The nucleoid-associated protein NH26_16535, from the Bacteroidota/Chlorobiota group, poses a mixed chemical problem. Acidic side chains dominate the site, but among them lie methionines, leucines, a glycine-rich loop and a few basic residues. An antibody Fv has to cover the nonpolar surface while accommodating charges that are costly to take out of water.

Target sequence: MDFSNMFGQLKDVQEKLKAAQEELVNVVAEADAGGGMVRCVANAKKQVIKLEIDPLLCKEEDKEMLQDLVIAAVNKAIAEADQKGQERLMKTTKGMMPNIPGMDFGNLG

Starting Fv: VH: QVQLVQSGAEVKKPGASVKVSCKAFGYTFTKSFIHWVRQAPGQGLEWVGWIYPDSGRTNYAQKFQGRVTMTRDTSISTAYMELSRLRSDDTAVYYCARENLQLDGFDIWGQGTMVTVSS VL: DIQMTQSPSSVSASVGDRVTIACRASESIRNYLNWYQQRPGKAPQLLIYAASRLESGVPSRFSGSGSGTDFTLTINSLQPEDFATYYCQQNYNLPATFGGGTKLEIK

Co-folded model of the target and the binder:
């Protein structure tokens, strides 16, 4: 049984996963609401990066509509970015699982 | 279960007006756009405008500005489109369609209302 | 207004074929493009939104791709029920505009 090779492979997986998690800030998605009247870019760290609002919504009478559209665009952008981030993390670990016999990746957290 | 049900076919003479209704079922009517889209016989889809039922705010395509009025009655979850000074080239099927804030695109369409304008 | 150009205007294909339909916007619409299917005598139905996302209940043989100005709808392994007219639509700026449509006829 080659324990030093197994530990080396586990350490490689840990380092790649850590790097991928740190890059989640760069995993972005864009979504809109109201036919583009509000657009939002968010990242996989749940941060809103950009919010574009059509000037036609910037009137007092449109306050409630503006609020509805902002909430919708932000929530959609965050959900999409999160999905992309999860896919990125899954791809990082998927190619490594068959190469580590007897190891359960569920314990790595 | 989510659906839009439109009023029946109309036959009108040039110069008249038509008012088409669109009743919503199975979702929160006030928090989704209702778009109106028409389709002349054998032709493609043409956007007429939208209404946001919560506020009553509307937006009309330039082509229809001054001839179309979109309204709603939130107590019965119903949107309306009225087109005035009808011409023969207004003959079309008129659809209402939902654009939900949580969903993208026009995900629910009414069955369509045929409006025929003939002399 | 953003003009949407579809090609071809019609296509004939056999069951099992792969069909590709193109849609071009007159200016960038990023990924804000939708595809609709309209069967004869029926209202349009949403197939794809955000250029590439399948609407719930849409078979996986449908796929969309593209961004900016050039977009495609692809139907793999064409089925008899796919006989319909297909429309692209930009939802980037008002007025929402549609392509001229592509009529798909099954041989």
């Amino acid at each position: 049984m080659d324990f030093s090779n197994m530990f080396g492979q586990l350490k490689d997986v840990q380092e790649k996963l850590k790097a991928a998690q740190e890059e989640l800030v760069n995993v972005v998605a864009e979504a809109d609401a109201g036919g583009g009247m509000v657009r939002c870019v968010a990242n996989a760290k749940k941060q809103v990066i950009k919010l574009e609002i059509d000037p036609l919504l910037c009137k007092e009478e449109d306050k409630e509509m503006l609020q509805d559209l902002v909430i919708a665009a932000v929530n959609k952008a965050i959900a999409e970015a999160d999905q992309k981030g999860q896919e990125r993390l899954m791809k990082t670990t998927k190619g490594m699982m068959p190469n580590i016999p007897g190891m359960d990746f569920g314990n790595l957290g | 279960q989510v659906q839009l049900v439109q009023s029946g076919a109309e036959v009108k003479k040039p110069g008249a007006s038509v008012k088409v209704s669109c009743k919503a079922f199975g979702y929160t009517f006030t928090k989704s756009f209702i778009h109106w889209v028409r389709q002349a016989p054998g032709q493609g889809l043409e956007w007429v405008g939208w209404i946001y039922p919560d506020s009553g705010r509307t937006n009309y395509a330039q082509k229809f500005q001054g001839r179309v009025t979109m309204t709603r009655d939130t107590s019965i979850s119903t949107a309306y489109m009225e087109l005035s000074r009808l011409r023969s080239d207004d003959t079309a099927v008129y659809y209402c369609a939902r654009e939900n804030l949580q969903l993208d695109g026009f995900d629910i369409w009414g069955q369509g209302t045929m409006v025929t304008v003939s002399s | 207004d953003i003009q949407m150009t579809q090609s071809p205007s019609s296509v004939s294909a056999s069951v099992g074929d792969r069909v590709t339909i193109a849609c071009r916007a007159s200016e960038s619409i990023r990924n804000y493009l939708n595809w609709y299917q309209q069967r004869p005598g029926k209202a349009p139905q949403l197939l794809i939104y955000a250029a590439s996302r399948l609407e719930s209940g849409v078979p996986s043989r449908f796929s969309g791709s593209g961004s900016g100005t050039d977009f495609t709808l692809t139907i793999n392994s064409l089925q008899p029920e796919d006989f319909a007219t297909y429309y692209c639509q930009q939802n980037y700026n008002l007025p929402a505009t549609f392509g001229g449509g592509t009529k798909l006829e099954i041989k």

All structures and binding effects described here are computed, not measured. Numbering is sequential along each chain. Binder residues carry the prefix VH or VL, and residues without one belong to the target.

In the starting model, VH F33, VH W50 and VH Y52 gather around M65, while VH L101 lies against D68 and L69. Salt bridges join VH K31 to D68, VH R57 to D62, VH D104 to K76, VL R30 to E30 and VL R53 to E80. Each variant is built on the current lead and compared with it.

## Variant 1: VH R57K

Predicted binding is stronger with VH R57K. Like the arginine, this CDR-H2 lysine rests against D62 and M65 and forms a salt bridge with D62. Elsewhere, VH L101 gains contact with A72. A small adjustment in fit may be responsible, since the local contacts offer no explanation. This variant becomes the current lead.

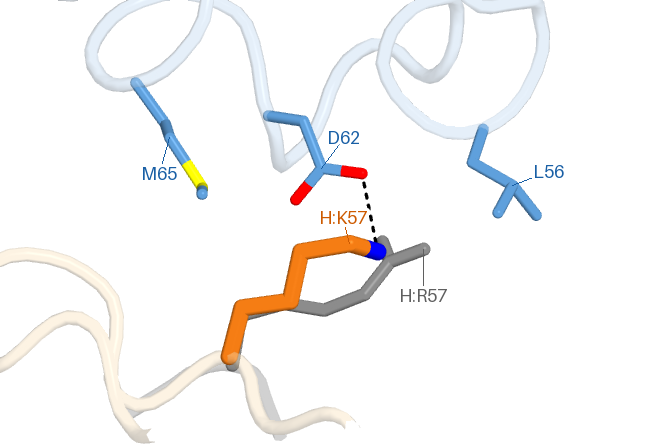
VH R57K, with the old side chain in gray, the new one in orange, and target residues L56, D62 and M65 in blue. In every panel, a dashed line is a polar contact in that particular model; the text follows the consensus of the predictions, so the two can differ.

## Variant 2: VH L103R, VL N91H

VH L103R with VL N91H comes out ahead in the prediction. Both positions are marginal before and after: VH 103 grazes K76, and VL 91 grazes D32 and G35. VL R53 now meets Q83 and VL L94 meets G35, while VH L101 loses its backbone hydrogen bond to K76. The benefit may be indirect and cannot be assigned to either change. Both are carried forward.

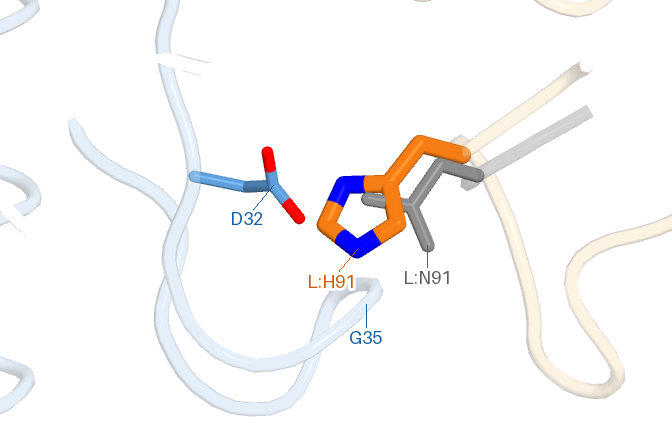
VL N91H beside target D32 and G35.

## Variant 3: VH F33W, VL R53D

Combining VH F33W and VL R53D is predicted to be severely damaging. In the current lead, VH F33 sits against G34, M65 and L69, and VL R53 pairs with E80 and E87. The variant cannot be placed reliably on the target. Tryptophan might crowd the nonpolar patch, and aspartate might repel the glutamates. Neither change is kept.

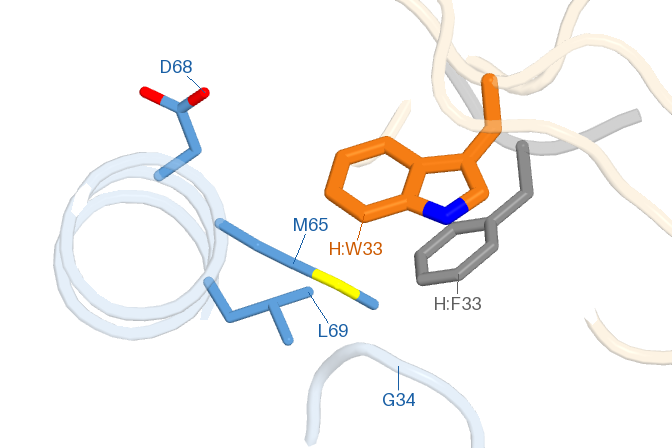
VH F33W among target G34, M65, D68 and L69.

## Variant 4: VH D104E, VL L94F

With VH D104E and VL L94F, predicted affinity decreases. Glutamate preserves both the salt bridge to K76 and the like-charge approach to D32. Phenylalanine reaches G34 as well as G35, and VH F33 picks up M37. However, VL Y32 loses A31, and VL R53 loses Q83 and its bridge to E87. The larger side chains may disturb the overall fit, and the current lead stays.

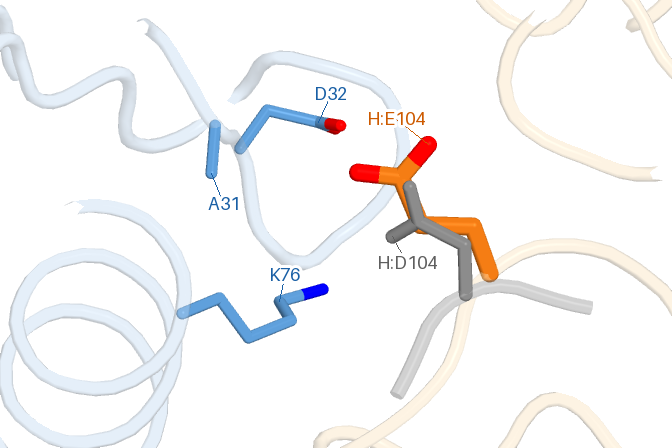
VH D104E near target A31, D32 and K76.

## Variant 5: VH Y52K, VH K57R

VH Y52K paired with VH K57R falls far behind in the prediction. The tyrosine, in CDR-H2, lies against M65 and D68 and hydrogen bonds to D68, whereas the variant has no dependable pose. Because the starting design accommodates VH R57, suspicion falls on the lost tyrosine, although this pair does not isolate it. Both changes are dropped.

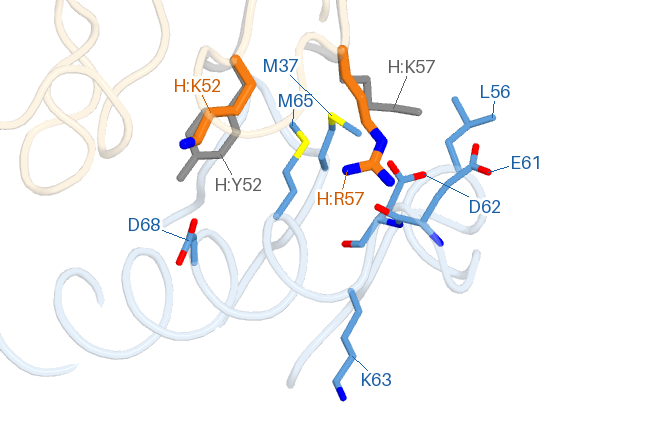
VH Y52K and VH K57R laid onto the earlier design's pose, near target D62, M65 and D68.

## Variant 6: VH K57R, VL Y32A

Together, VH K57R and VL Y32A are predicted to be beneficial. The restored arginine keeps the D62 salt bridge and the M65 contact. In CDR-L1, alanine gives up the tyrosine's packing against E30, A31 and D32, and only brushes D32. The contacts do not explain the gain. Lysine is favored in variant 1, so removing the ring may relieve crowding, but that change is never tested alone. Both enter the current lead.

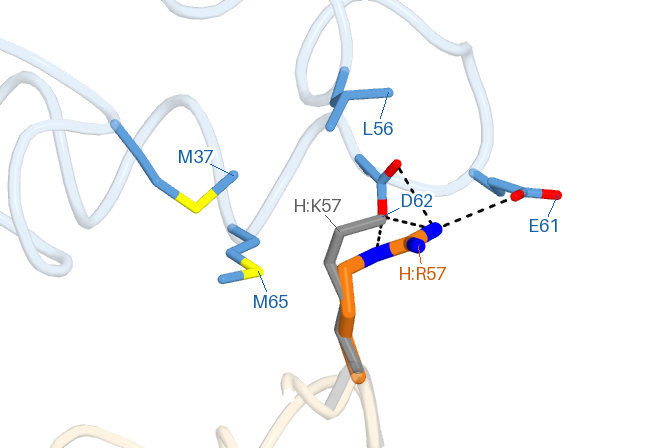
VH K57R with target M37, D62 and M65.

## Variant 7: VH D54S, VH R103E

The pair VH D54S and VH R103E is predicted to be neutral. Serine removes a negative charge close to E64 and D68, leaving a faint contact with E64. At VH 103, glutamate skims K76 just as arginine does. Either these charges matter little or their effects cancel. The current lead is unchanged.

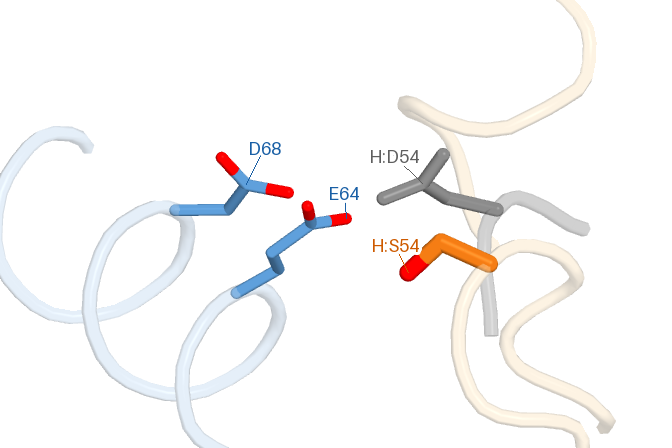
VH D54S beside target E64 and D68.

## Variant 8: VH L101V, VL R30L

With VH L101V and VL R30L, predicted binding is weaker. The shorter valine in CDR-H3 holds L69 but loses A72, which VH Q102 contacts instead. Leucine at VL 30 still lies against E30 but cannot form the arginine's salt bridge. Either loss could account for the result, and neither change is retained.

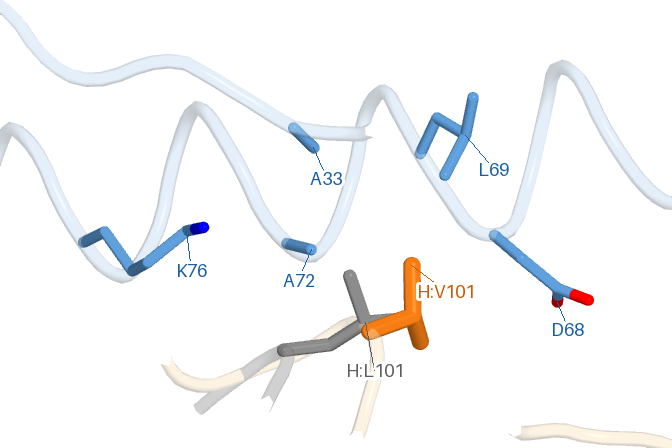
VH L101V facing target D68, L69 and A72.

## Variant 9: VL R53N

On its own, VL R53N is predicted to be tolerated, with about the same affinity. This CDR-L2 position loses its salt bridges to E80 and E87 and scarcely reaches Q83, while VL L94 gains contact with M37. The bridges may contribute little, as is common where water competes for charged groups. The current lead keeps arginine.

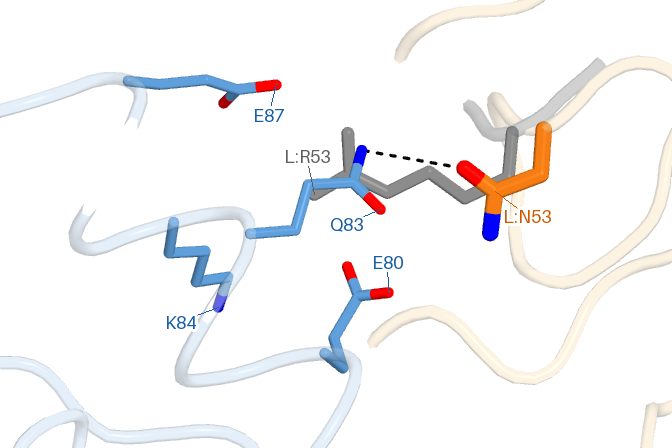
VL R53N opposite target E80, Q83, K84 and E87.

## Variant 10: VL R53H

VL R53H leaves predicted affinity essentially unchanged. Histidine trades the salt bridges for hydrogen bonds to E80 and Q83, again suggesting that a neutral polar side chain suffices here. The change is not carried forward.

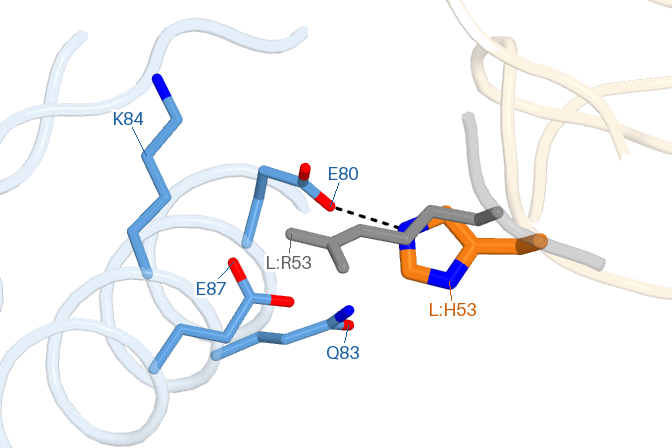
VL R53H alongside target E80, Q83, K84 and E87.

## Variant 11: VH Y52R, VL R53Y

VH Y52R with VL R53Y is predicted to be strongly deleterious. The changes remove the ring lying against M65 and D68 and the charge paired with E80 and E87. No trustworthy pose emerges, so the new contacts are unknown. The tolerance seen at VL 53 makes VH Y52R the likelier cause, though a bulky tyrosine could also interfere. The current lead stands.

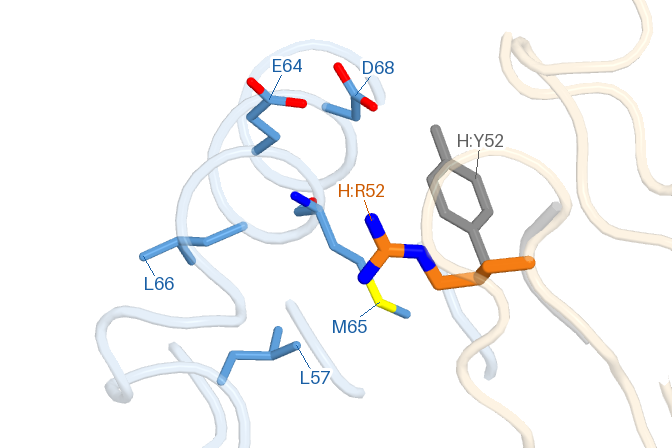
VH Y52R laid onto the earlier design's pose, near target E64, M65 and D68.

## Variant 12: VH Y52K, VL N31K

When VH Y52K is joined by VL N31K, predicted affinity decreases sharply. VH K52 forms a salt bridge with D68 but loses the tyrosine's contact with M65, and VH K31 no longer packs against D68. VL 31 goes from grazing E30 and E80 to having no consistent contact. A new charge pair apparently cannot offset these losses, and both changes are discarded.

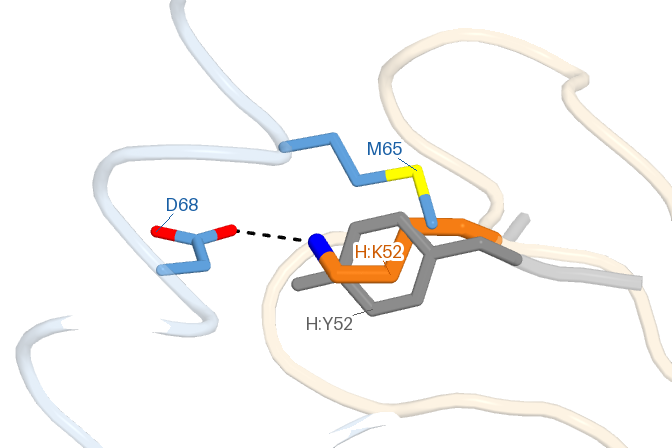
VH Y52K with target M65 and D68.

## Variant 13: VH Y52I, VL R53N

For VH Y52I plus VL R53N, predicted binding is far weaker. Isoleucine keeps M65 but loses the packing and hydrogen bond to D68, and VL N53 has no stable partner. The pose shifts: VH W50 and VH R57 leave M65, while new contacts form with G34, E61 and D62. Since VL R53N alone is neutral, the result points to VH 52, where hydrophobicity alone seems insufficient. Neither change is kept.

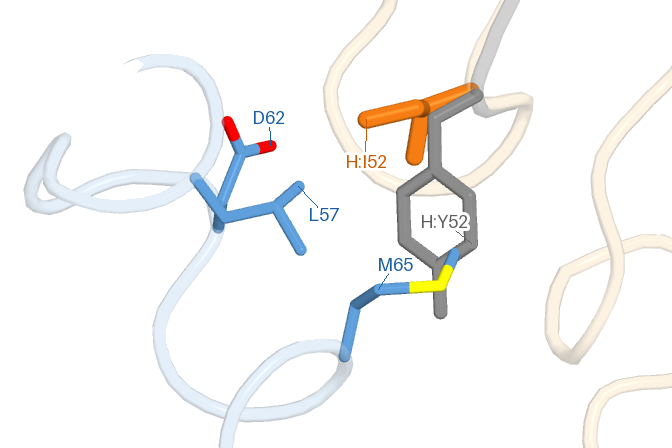
VH Y52I with the old binder laid onto the new pose, near target L57, D62 and M65.

## Variant 14: VH Y52K, VL R53H

The combination of VH Y52K and VL R53H comes out far behind in the prediction. Lysine touches M65 and bridges to D68, and histidine hydrogen bonds to E80. However, packing is lost between VH K31 and D68 and between VH L101 and A72. VL R53H alone is tolerated, which implicates the lysine: a flexible chain probably cannot support the interface as the rigid phenol does. The current lead remains.

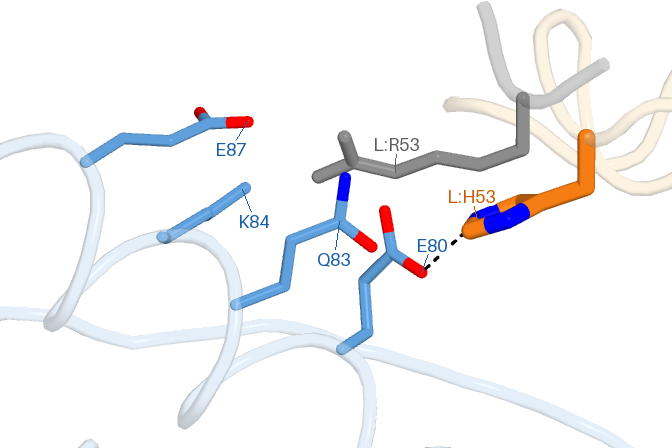
VL R53H near target E80, Q83, K84 and E87.

## Variant 15: VH D104W, VL A96L

With VH D104W and VL A96L in place, predicted affinity increases. Tryptophan gives up the K76 salt bridge, removes the like charge near D32, and packs against A31 and K76. VL 96, previously without steady contact, now brushes G35. VH W50 and VH E99 gain hydrogen bonds to the G34 backbone, and the VH R103 backbone gains one to K76. Better packing and less repulsion are plausible reasons, though neither change is isolated. Both are carried forward.

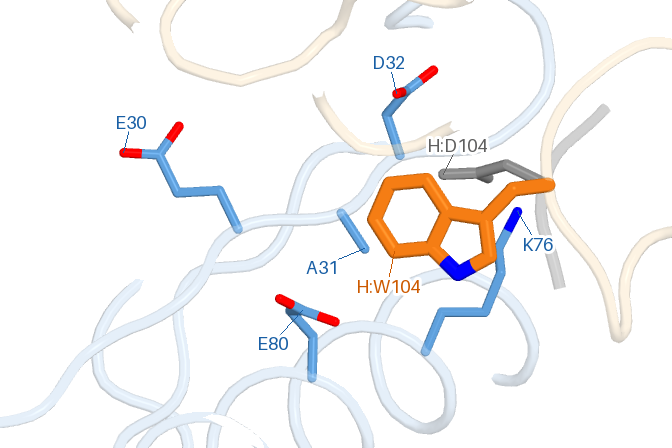
VH D104W among target E30, A31, D32, K76 and E80.

## What the predictions favor

Variant 15 is the best design of the series, with a confidently modelled interface and far stronger predicted binding than the start. It carries VH L103R, VH D104W, VL Y32A, VL N91H and VL A96L.

Final Fv: VH: QVQLVQSGAEVKKPGASVKVSCKAFGYTFTKSFIHWVRQAPGQGLEWVGWIYPDSGRTNYAQKFQGRVTMTRDTSISTAYMELSRLRSDDTAVYYCARENLQRWGFDIWGQGTMVTVSS VL: DIQMTQSPSSVSASVGDRVTIACRASESIRNALNWYQQRPGKAPQLLIYAASRLESGVPSRFSGSGSGTDFTLTINSLQPEDFATYYCQQHYNLPLTFGGGTKLEIK

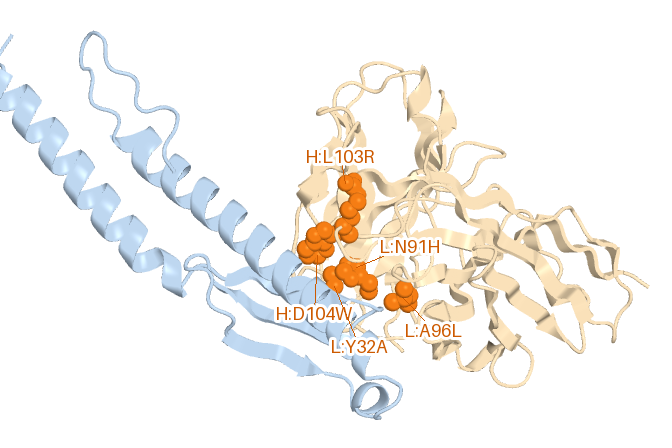
The final complex, with the target in pale blue, the binder in pale orange and side chains that differ from the start as orange spheres.

The predictions favor an aromatic cluster of VH F33, VH W50 and VH Y52 around M65. The evidence is clearest for VH Y52, which supplies both a flat ring and a hydrogen bond to D68. Every variant with lysine, arginine or isoleucine there has much weaker predicted binding.

Around this core, the favored model places basic side chains at VH 31, VH 57 and VL 30, opposite D68, D62 and E30, and hydrogen bonds to the backbone of the glycine loop. Paired changes suggest leucine at VH 101 to reach A72, tryptophan at VH 104 together with leucine at VL 96, and a small residue at VL 32. VL 53 accepts arginine, asparagine or histidine.

The combinations to avoid enlarge VH 33 while making VL 53 acidic, shorten VH 101 while removing the charge at VL 30, or pair glutamate at VH 104 with phenylalanine at VL 94. Acidic as this site is, the predictions do not favor trading a well-fitted ring for an extra salt bridge.